Engineer: The target is a bacterial DUF1330 domain-containing protein, with this sequence: MTMYLIANIEVTDDAWVPGYAEHVHEIVHKHGGKYLSRSGNITTVEGEPSTASIIALLAFPSMEAIEAFASDPAYAEFGTARQAGSVSTFHVIDDSDAAGTIPYLPKGE

The starting minibinder is: GVDYREVYEAFKRKAEEEGEYRALLKGSKGSIIIVAVKKDGVVKIYAQPESNLFNFIPVDEKIMKELAKKYPEAFENYLKELRAEQ

Folding the sequences together gives this model.
Amino acid sequence: MTMYLIANIEVTDDAWVPGYAEHVHEIVHKHGGKYLSRSGNITTVEGEPSTASIIALLAFPSMEAIEAFASDPAYAEFGTARQAGSVSTFHVIDDSDAAGTIPYLPKGE
Amino acid sequence: GVDYREVYEAFKRKAEEEGEYRALLKGSKGSIIIVAVKKDGVVKIYAQPESNLFNFIPVDEKIMKELAKKYPEAFENYLKELRAEQ
């Protein structure tokens, strides 16, 4: 089972970014996670333009691993700095497929 | 009520001794993670509500008091565990 952590980050003060980019990979990897993408190349193809400066997509082996990453004392200074210098939302989804389990999303891809 | 100073001092002491420390304070009406990290000779403490995991709250003694009011059961449970270690 794979859990995906999806981060939408609107940078408001970029001073935190170099340290975060340099150090957080190691902490993610420590907890079995990896970045699938971390991109500032955001193209809106329907709806309102995104306000995010960066969208990151991470994979982790479990919700417990995400919790361990988020609460790792080594992450706290980087997470605090990101929070102070951004407007961020984080969502977690699993790797299940809702197709065939809800009325408006039939199976078949 | 809840001896928030004992909790605060325990997190400071544990991070002074080990460089870092974290605990999940569990309660039936809500849980909160508290994290302490020693860097450059200074211990910094943060709280993260379990319901909003990536939201970091810097914690001094005054904020610890407010957290204890908000999560009284979780703090009492942690204190029982802490005192049992001694």

Analyst: All structures and binding effects here come from computation, not measurement.

Engineer: Is this binder improved by E20R+K39Q+N55Q?

Analyst: It appears not; predicted binding worsens sharply, and no reliable pose emerges. The binder's E20 originally lies against target P73, near the like-charged D72, while K39 forms a salt bridge with target E77 and N55 hydrogen-bonds to target Q83. Losing the salt bridge could hurt, but the changes can't be judged separately.

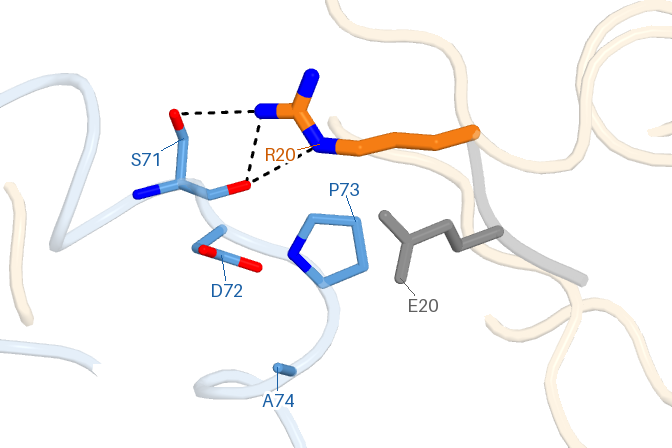
E20R is shown with the old side chain in gray, the new one in orange, and target S71, D72, P73 and A74 in blue. In every panel, a dashed line is a polar contact in that particular model; only those that persist from model to model count as bonds in the text.

Engineer: Is binding enhanced by Q48A?

Analyst: No, it is predicted to be greatly diminished. Q48, on the binder's third strand, hydrogen-bonds to the backbone of target A70. Alanine's side chain can't do that, and the binder finds no convincing placement, so the bond probably helps position it.

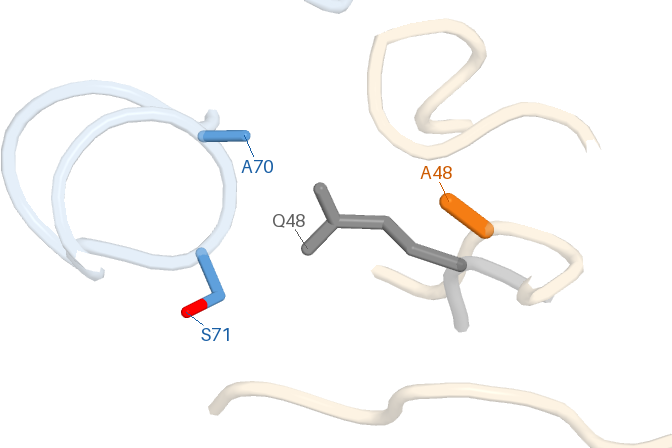
Q48A is shown beside target A70 and S71.

Engineer: Could F54W boost affinity?

Analyst: Yes, the prediction is a boost, making this the baseline. In a binder loop, F54 touches a hydrophobic target patch of L5, I66, F69, A70, Y75 and F90. Tryptophan keeps only F69, A70 and F90, but binder Y46, F56 and P58 gain contact with target E77, Q83 and T80, respectively. The larger ring may seat the loop differently, though its own contacts don't explain the gain.

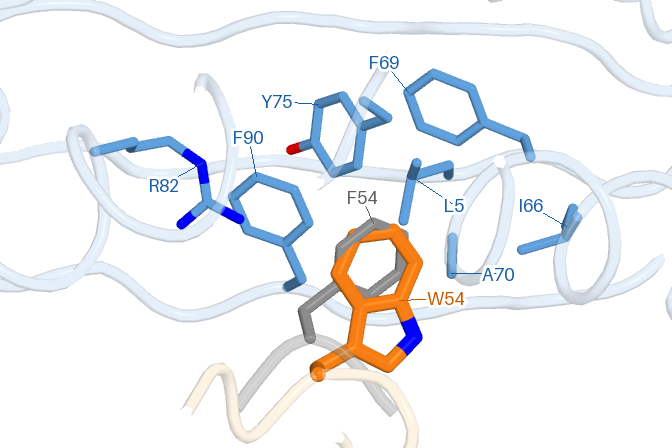
F54W is shown among target L5, I66, F69, A70, Y75 and F90.

Engineer: Does F56Y improve on that?

Analyst: It appears not; modelled binding gets much worse. F56, in the same loop, rests against target Y75, G79, T80 and Q83, and its backbone hydrogen-bonds to Q83. Tyrosine keeps all this, touches target A76 and adds a hydrogen bond to the target's A70 backbone. The contacts don't account for the loss, although burying a hydroxyl can cost more than a new bond repays.

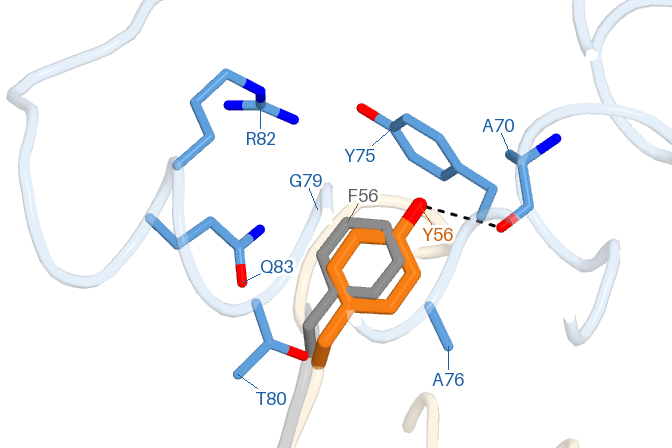
F56Y is shown with target A70, Y75, A76, G79, T80 and Q83.

Engineer: Is binding enhanced by the F56T variant?

Analyst: No, it is expected to fall steeply, with no dependable pose. Short, polar threonine probably can't cover the target surface from Y75 to Q83 as the phenyl ring does.

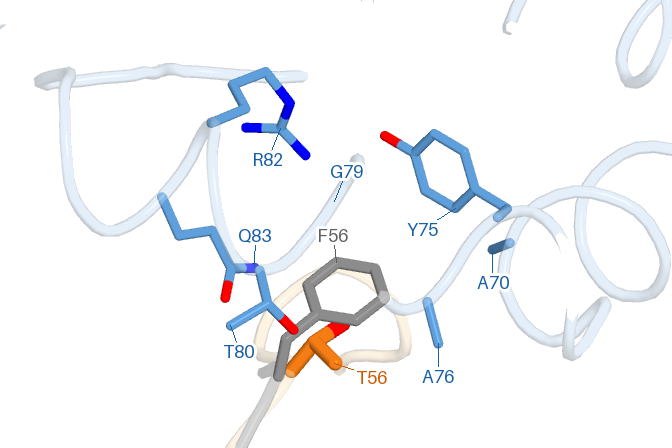
F56T is shown near target Y75, G79, T80 and Q83.

Engineer: Could F56L strengthen binding?

Analyst: No, it is predicted to reduce binding, though less than tyrosine or threonine. Leucine retains target Y75, G79 and T80 and the backbone bond to Q83, but no longer nestles against Q83. Staying hydrophobic seems to help without replacing the flat ring's fit.

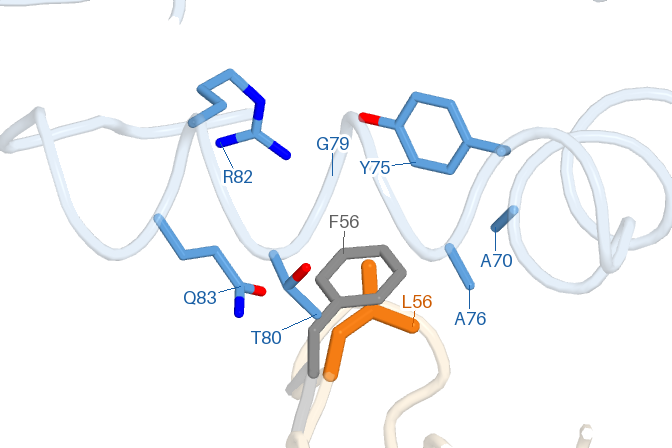
F56L is shown alongside target Y75, G79, T80 and Q83.

Engineer: Is the binder improved by Y46F?

Analyst: The predictions say so, and it joins W54 in the baseline. On the third strand, either ring lies against the target's helical A76, E77 and T80. Binder K44 gains a salt bridge to target E77, while binder F56 loses its backbone bond to target Q83. The hydroxyl has no evident target partner, so removing it may make the ring easier to bury.

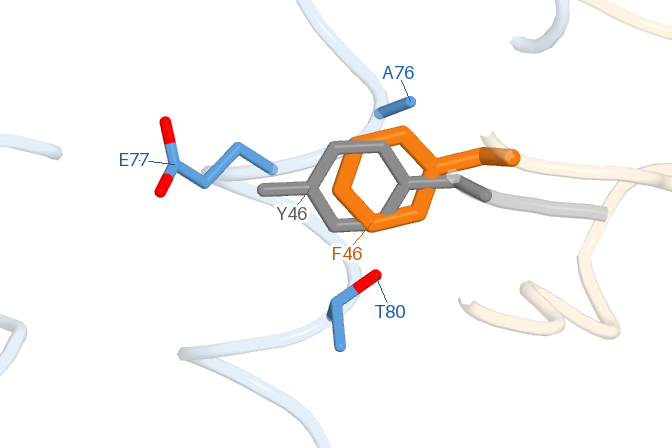
Y46F is shown against target A76, E77 and T80.

Engineer: Is binding enhanced by going back with W54F?

Analyst: No, computed binding is greatly diminished. In this baseline, W54 touches target F69, A70, Y75 and F90, with a backbone hydrogen bond to Q83. Phenylalanine loses that bond but reaches target L5 and I66, and binder N55 and F56 bond to Q83 instead. These exchanges don't explain so large a drop.

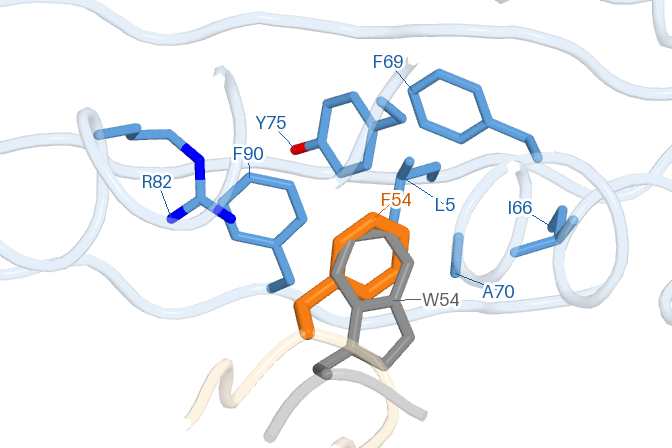
W54F is shown among target L5, I66, F69, A70, Y75 and F90.

Engineer: Could F56W raise affinity?

Analyst: No, predicted affinity falls severely, and the complex has no trustworthy arrangement. F56 fits against target Y75, A76, G79, T80 and Q83. Tryptophan may be too bulky there; with the smaller replacements also losing, the site seems selective for shape.

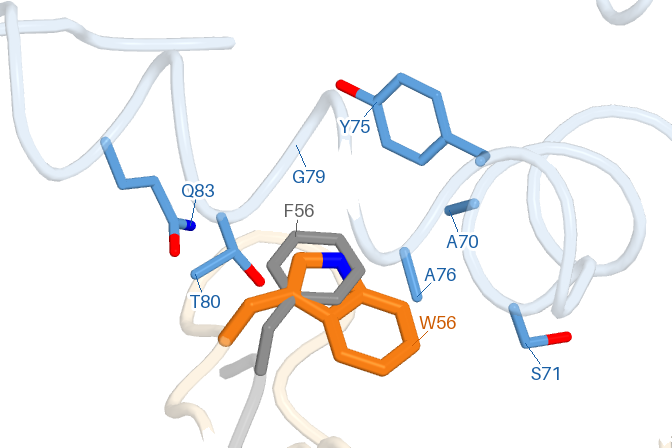
F56W is shown near target Y75, A76, G79, T80 and Q83.

Engineer: Does L24K improve the binder?

Analyst: It appears not; predicted binding worsens greatly. Neither leucine nor lysine at this first-strand position touches the target consistently. Nearby, binder R22 loses contact with target P73, but the size of the loss remains unexplained.

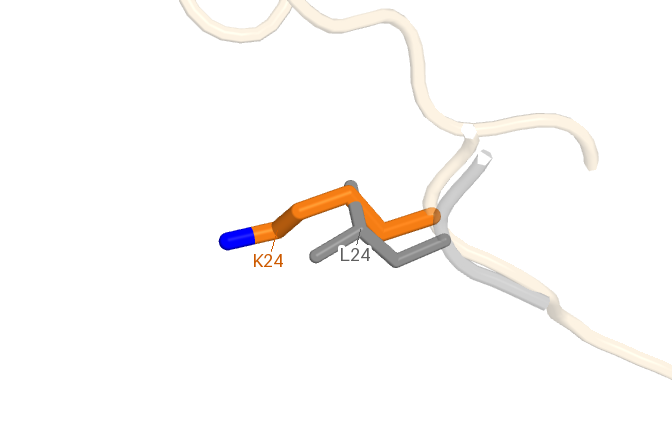
L24K is shown with no target residue close enough to draw.

Engineer: Is binding enhanced by F46T?

Analyst: No, it is diminished in the prediction. Of the ring's target partners A76, E77 and T80, threonine keeps only A76. Binder K44 and R22 also stop resting against target E77 and S71, respectively. A short side chain seems to leave this helix face poorly covered.

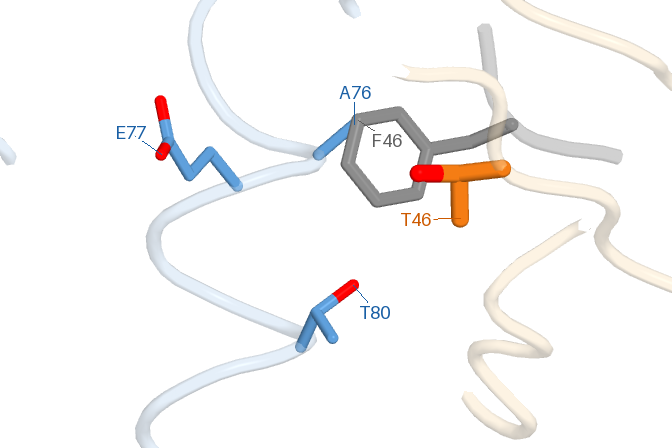
F46T is shown beside target A76, E77 and T80.

Engineer: Could F46N boost binding?

Analyst: No, it is expected to reduce binding by a wide margin. Asparagine touches target A76 and hydrogen-bonds to T80, but gives up the ring's packing against E77 and T80. A polar bond is apparently a poor substitute for broad nonpolar contact here.

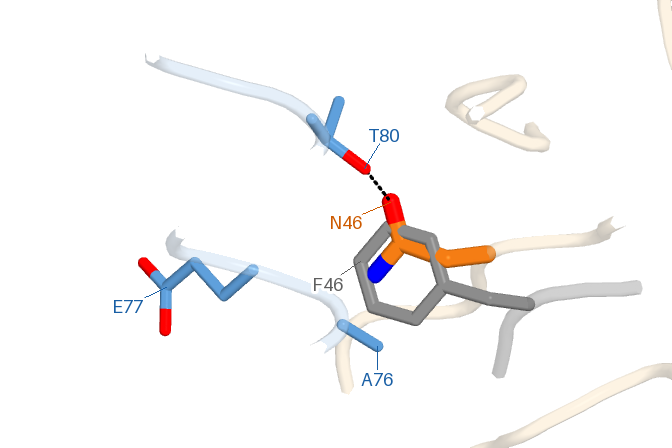
F46N is shown with target A76, E77 and T80.

Engineer: Is the binder improved by L24K+W54F+N55R?

Analyst: It appears so; predicted binding improves, and all these changes enter the baseline. Where L24 has no steady partner, K24 forms a salt bridge with target E67. F54 adds target L5 and I66 to tryptophan's contacts, and its backbone bond moves from target Q83 to R82. R55 leans on target Q83, whereas N55 has no lasting contact in the previous baseline. Binder R22 also gains a bond to the target's A68 backbone, though K44 loses its salt bridge.

L24K and W54F each lose badly alone, so their effects seem to depend on context. N55R has no separate design, so it can't be given the credit.

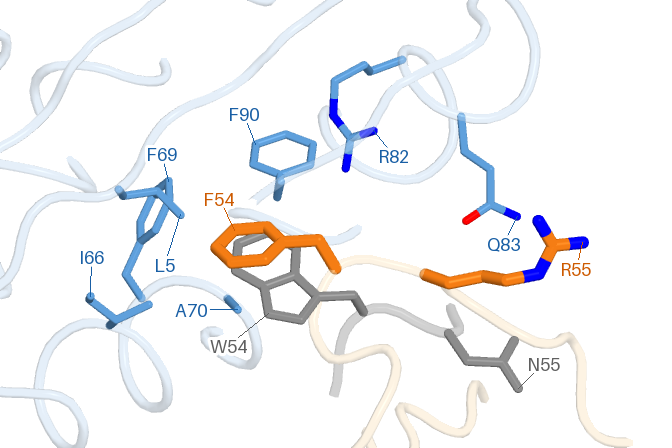
W54F and N55R are shown with target L5, I66, F69, A70, R82, Q83 and F90.

Engineer: Is binding enhanced by the R22D variant?

Analyst: No, it is predicted to drop sharply. From the first strand, R22 hydrogen-bonds to the target's A68 and S71 backbones and the S71 side chain, and lies along S71 and P73. Aspartate keeps only the P73 contact. It is short, can't donate those bonds and brings negative charge toward target D72, all plausible costs.

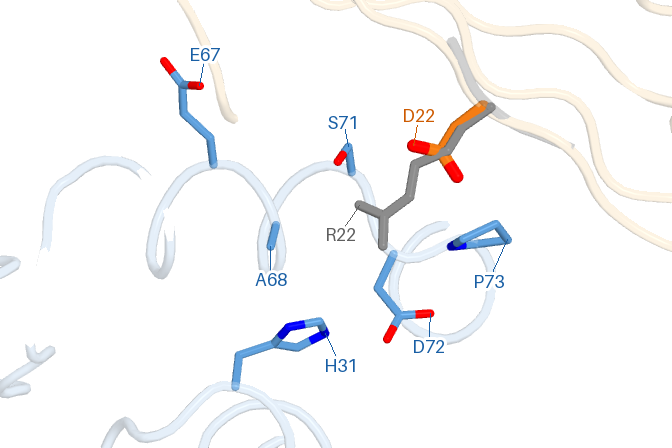
R22D is shown near target A68, S71, D72 and P73.

Engineer: Could Q48A+R55K+F56W boost affinity?

Analyst: No, computed affinity drops drastically, and no credible bound pose remains. In the baseline, Q48 bonds to the target's A70 backbone, R55 touches target Q83, and F56 covers target Y75, A76, G79 and T80. Q48A and F56W each lose alone in earlier designs, so this says little about R55K.

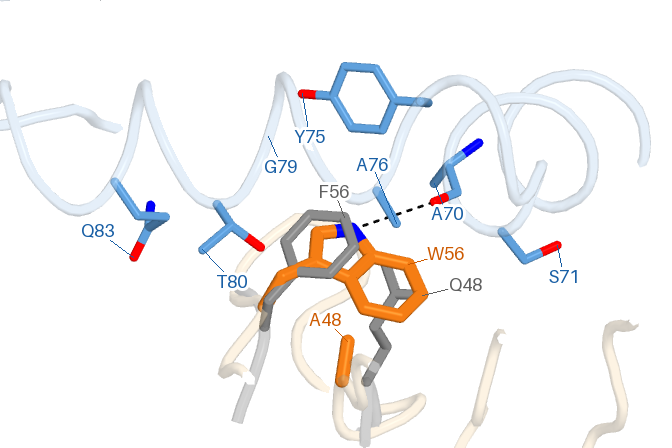
F56W and Q48A are shown with target A70, S71, Y75, A76, G79, T80 and Q83.

Engineer: Is the binder improved by K39R+F46K+F56M?

Analyst: It appears not; modelled binding is far weaker. K39's salt bridge to target E77 gives way to an arginine that only grazes target P73. F46 sits against target T80, whereas lysine merely brushes A76 and T80. M56 keeps target Y75, A76 and G79 but loses T80 and the backbone bond to Q83. Binder R22 loses contacts too, and no single change can be blamed.

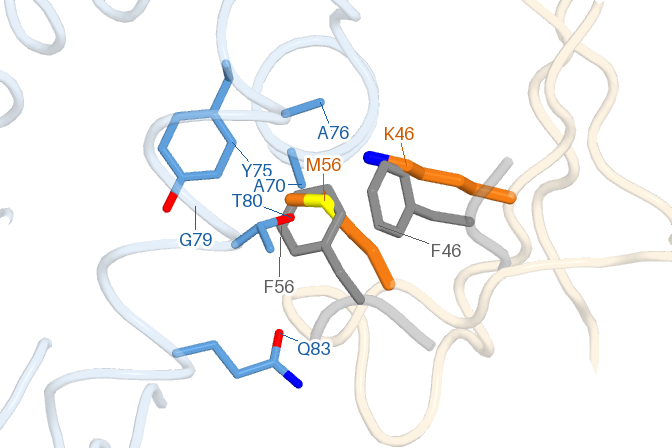
F56M and F46K are shown near target Y75, A76, G79, T80 and Q83.

Engineer: Which design is best overall?

Analyst: The one that differs from the start by L24K+Y46F+N55R, with position 54 back at phenylalanine. It is predicted to bind far better than the start, with a confidently modelled interface. Its sequence is: GVDYREVYEAFKRKAEEEGEYRAKLKGSKGSIIIVAVKKDGVVKIFAQPESNLFRFIPVDEKIMKELAKKYPEAFENYLKELRAEQ

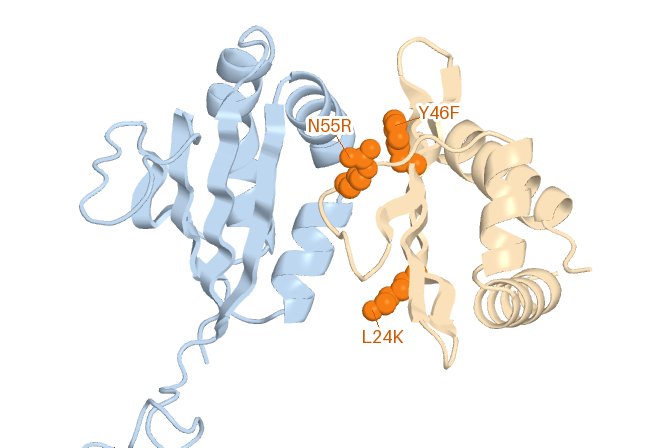
The whole final complex is shown with the target in pale blue, the binder in pale orange, and side chains that differ from the start as orange spheres.

Engineer: What does this target want from a binder?

Analyst: The predictions favor nonpolar rings against its helices. Phenylalanine at binder position 56 covers target Y75, A76, G79 and T80, and phenylalanine at 46 lies against target T80. Position 54 carries an aromatic into the patch around target F69, A70 and F90. Tryptophan wins there as a single change, while phenylalanine features in the best design alongside K24 and R55.

Around those rings, the predictions favor long hydrogen-bond donors: binder R22 for target A68 and S71, and binder Q48 for the target's A70 backbone. The best design also pairs its K24 and K39 with target E67 and E77, and rests R55 on target Q83, although none of these is shown to help alone.

They disfavor aspartate at binder position 22, alanine at 48, small polar residues at 46, and smaller, bulkier or hydroxyl-bearing replacements at 56, even when the swap adds a hydrogen bond.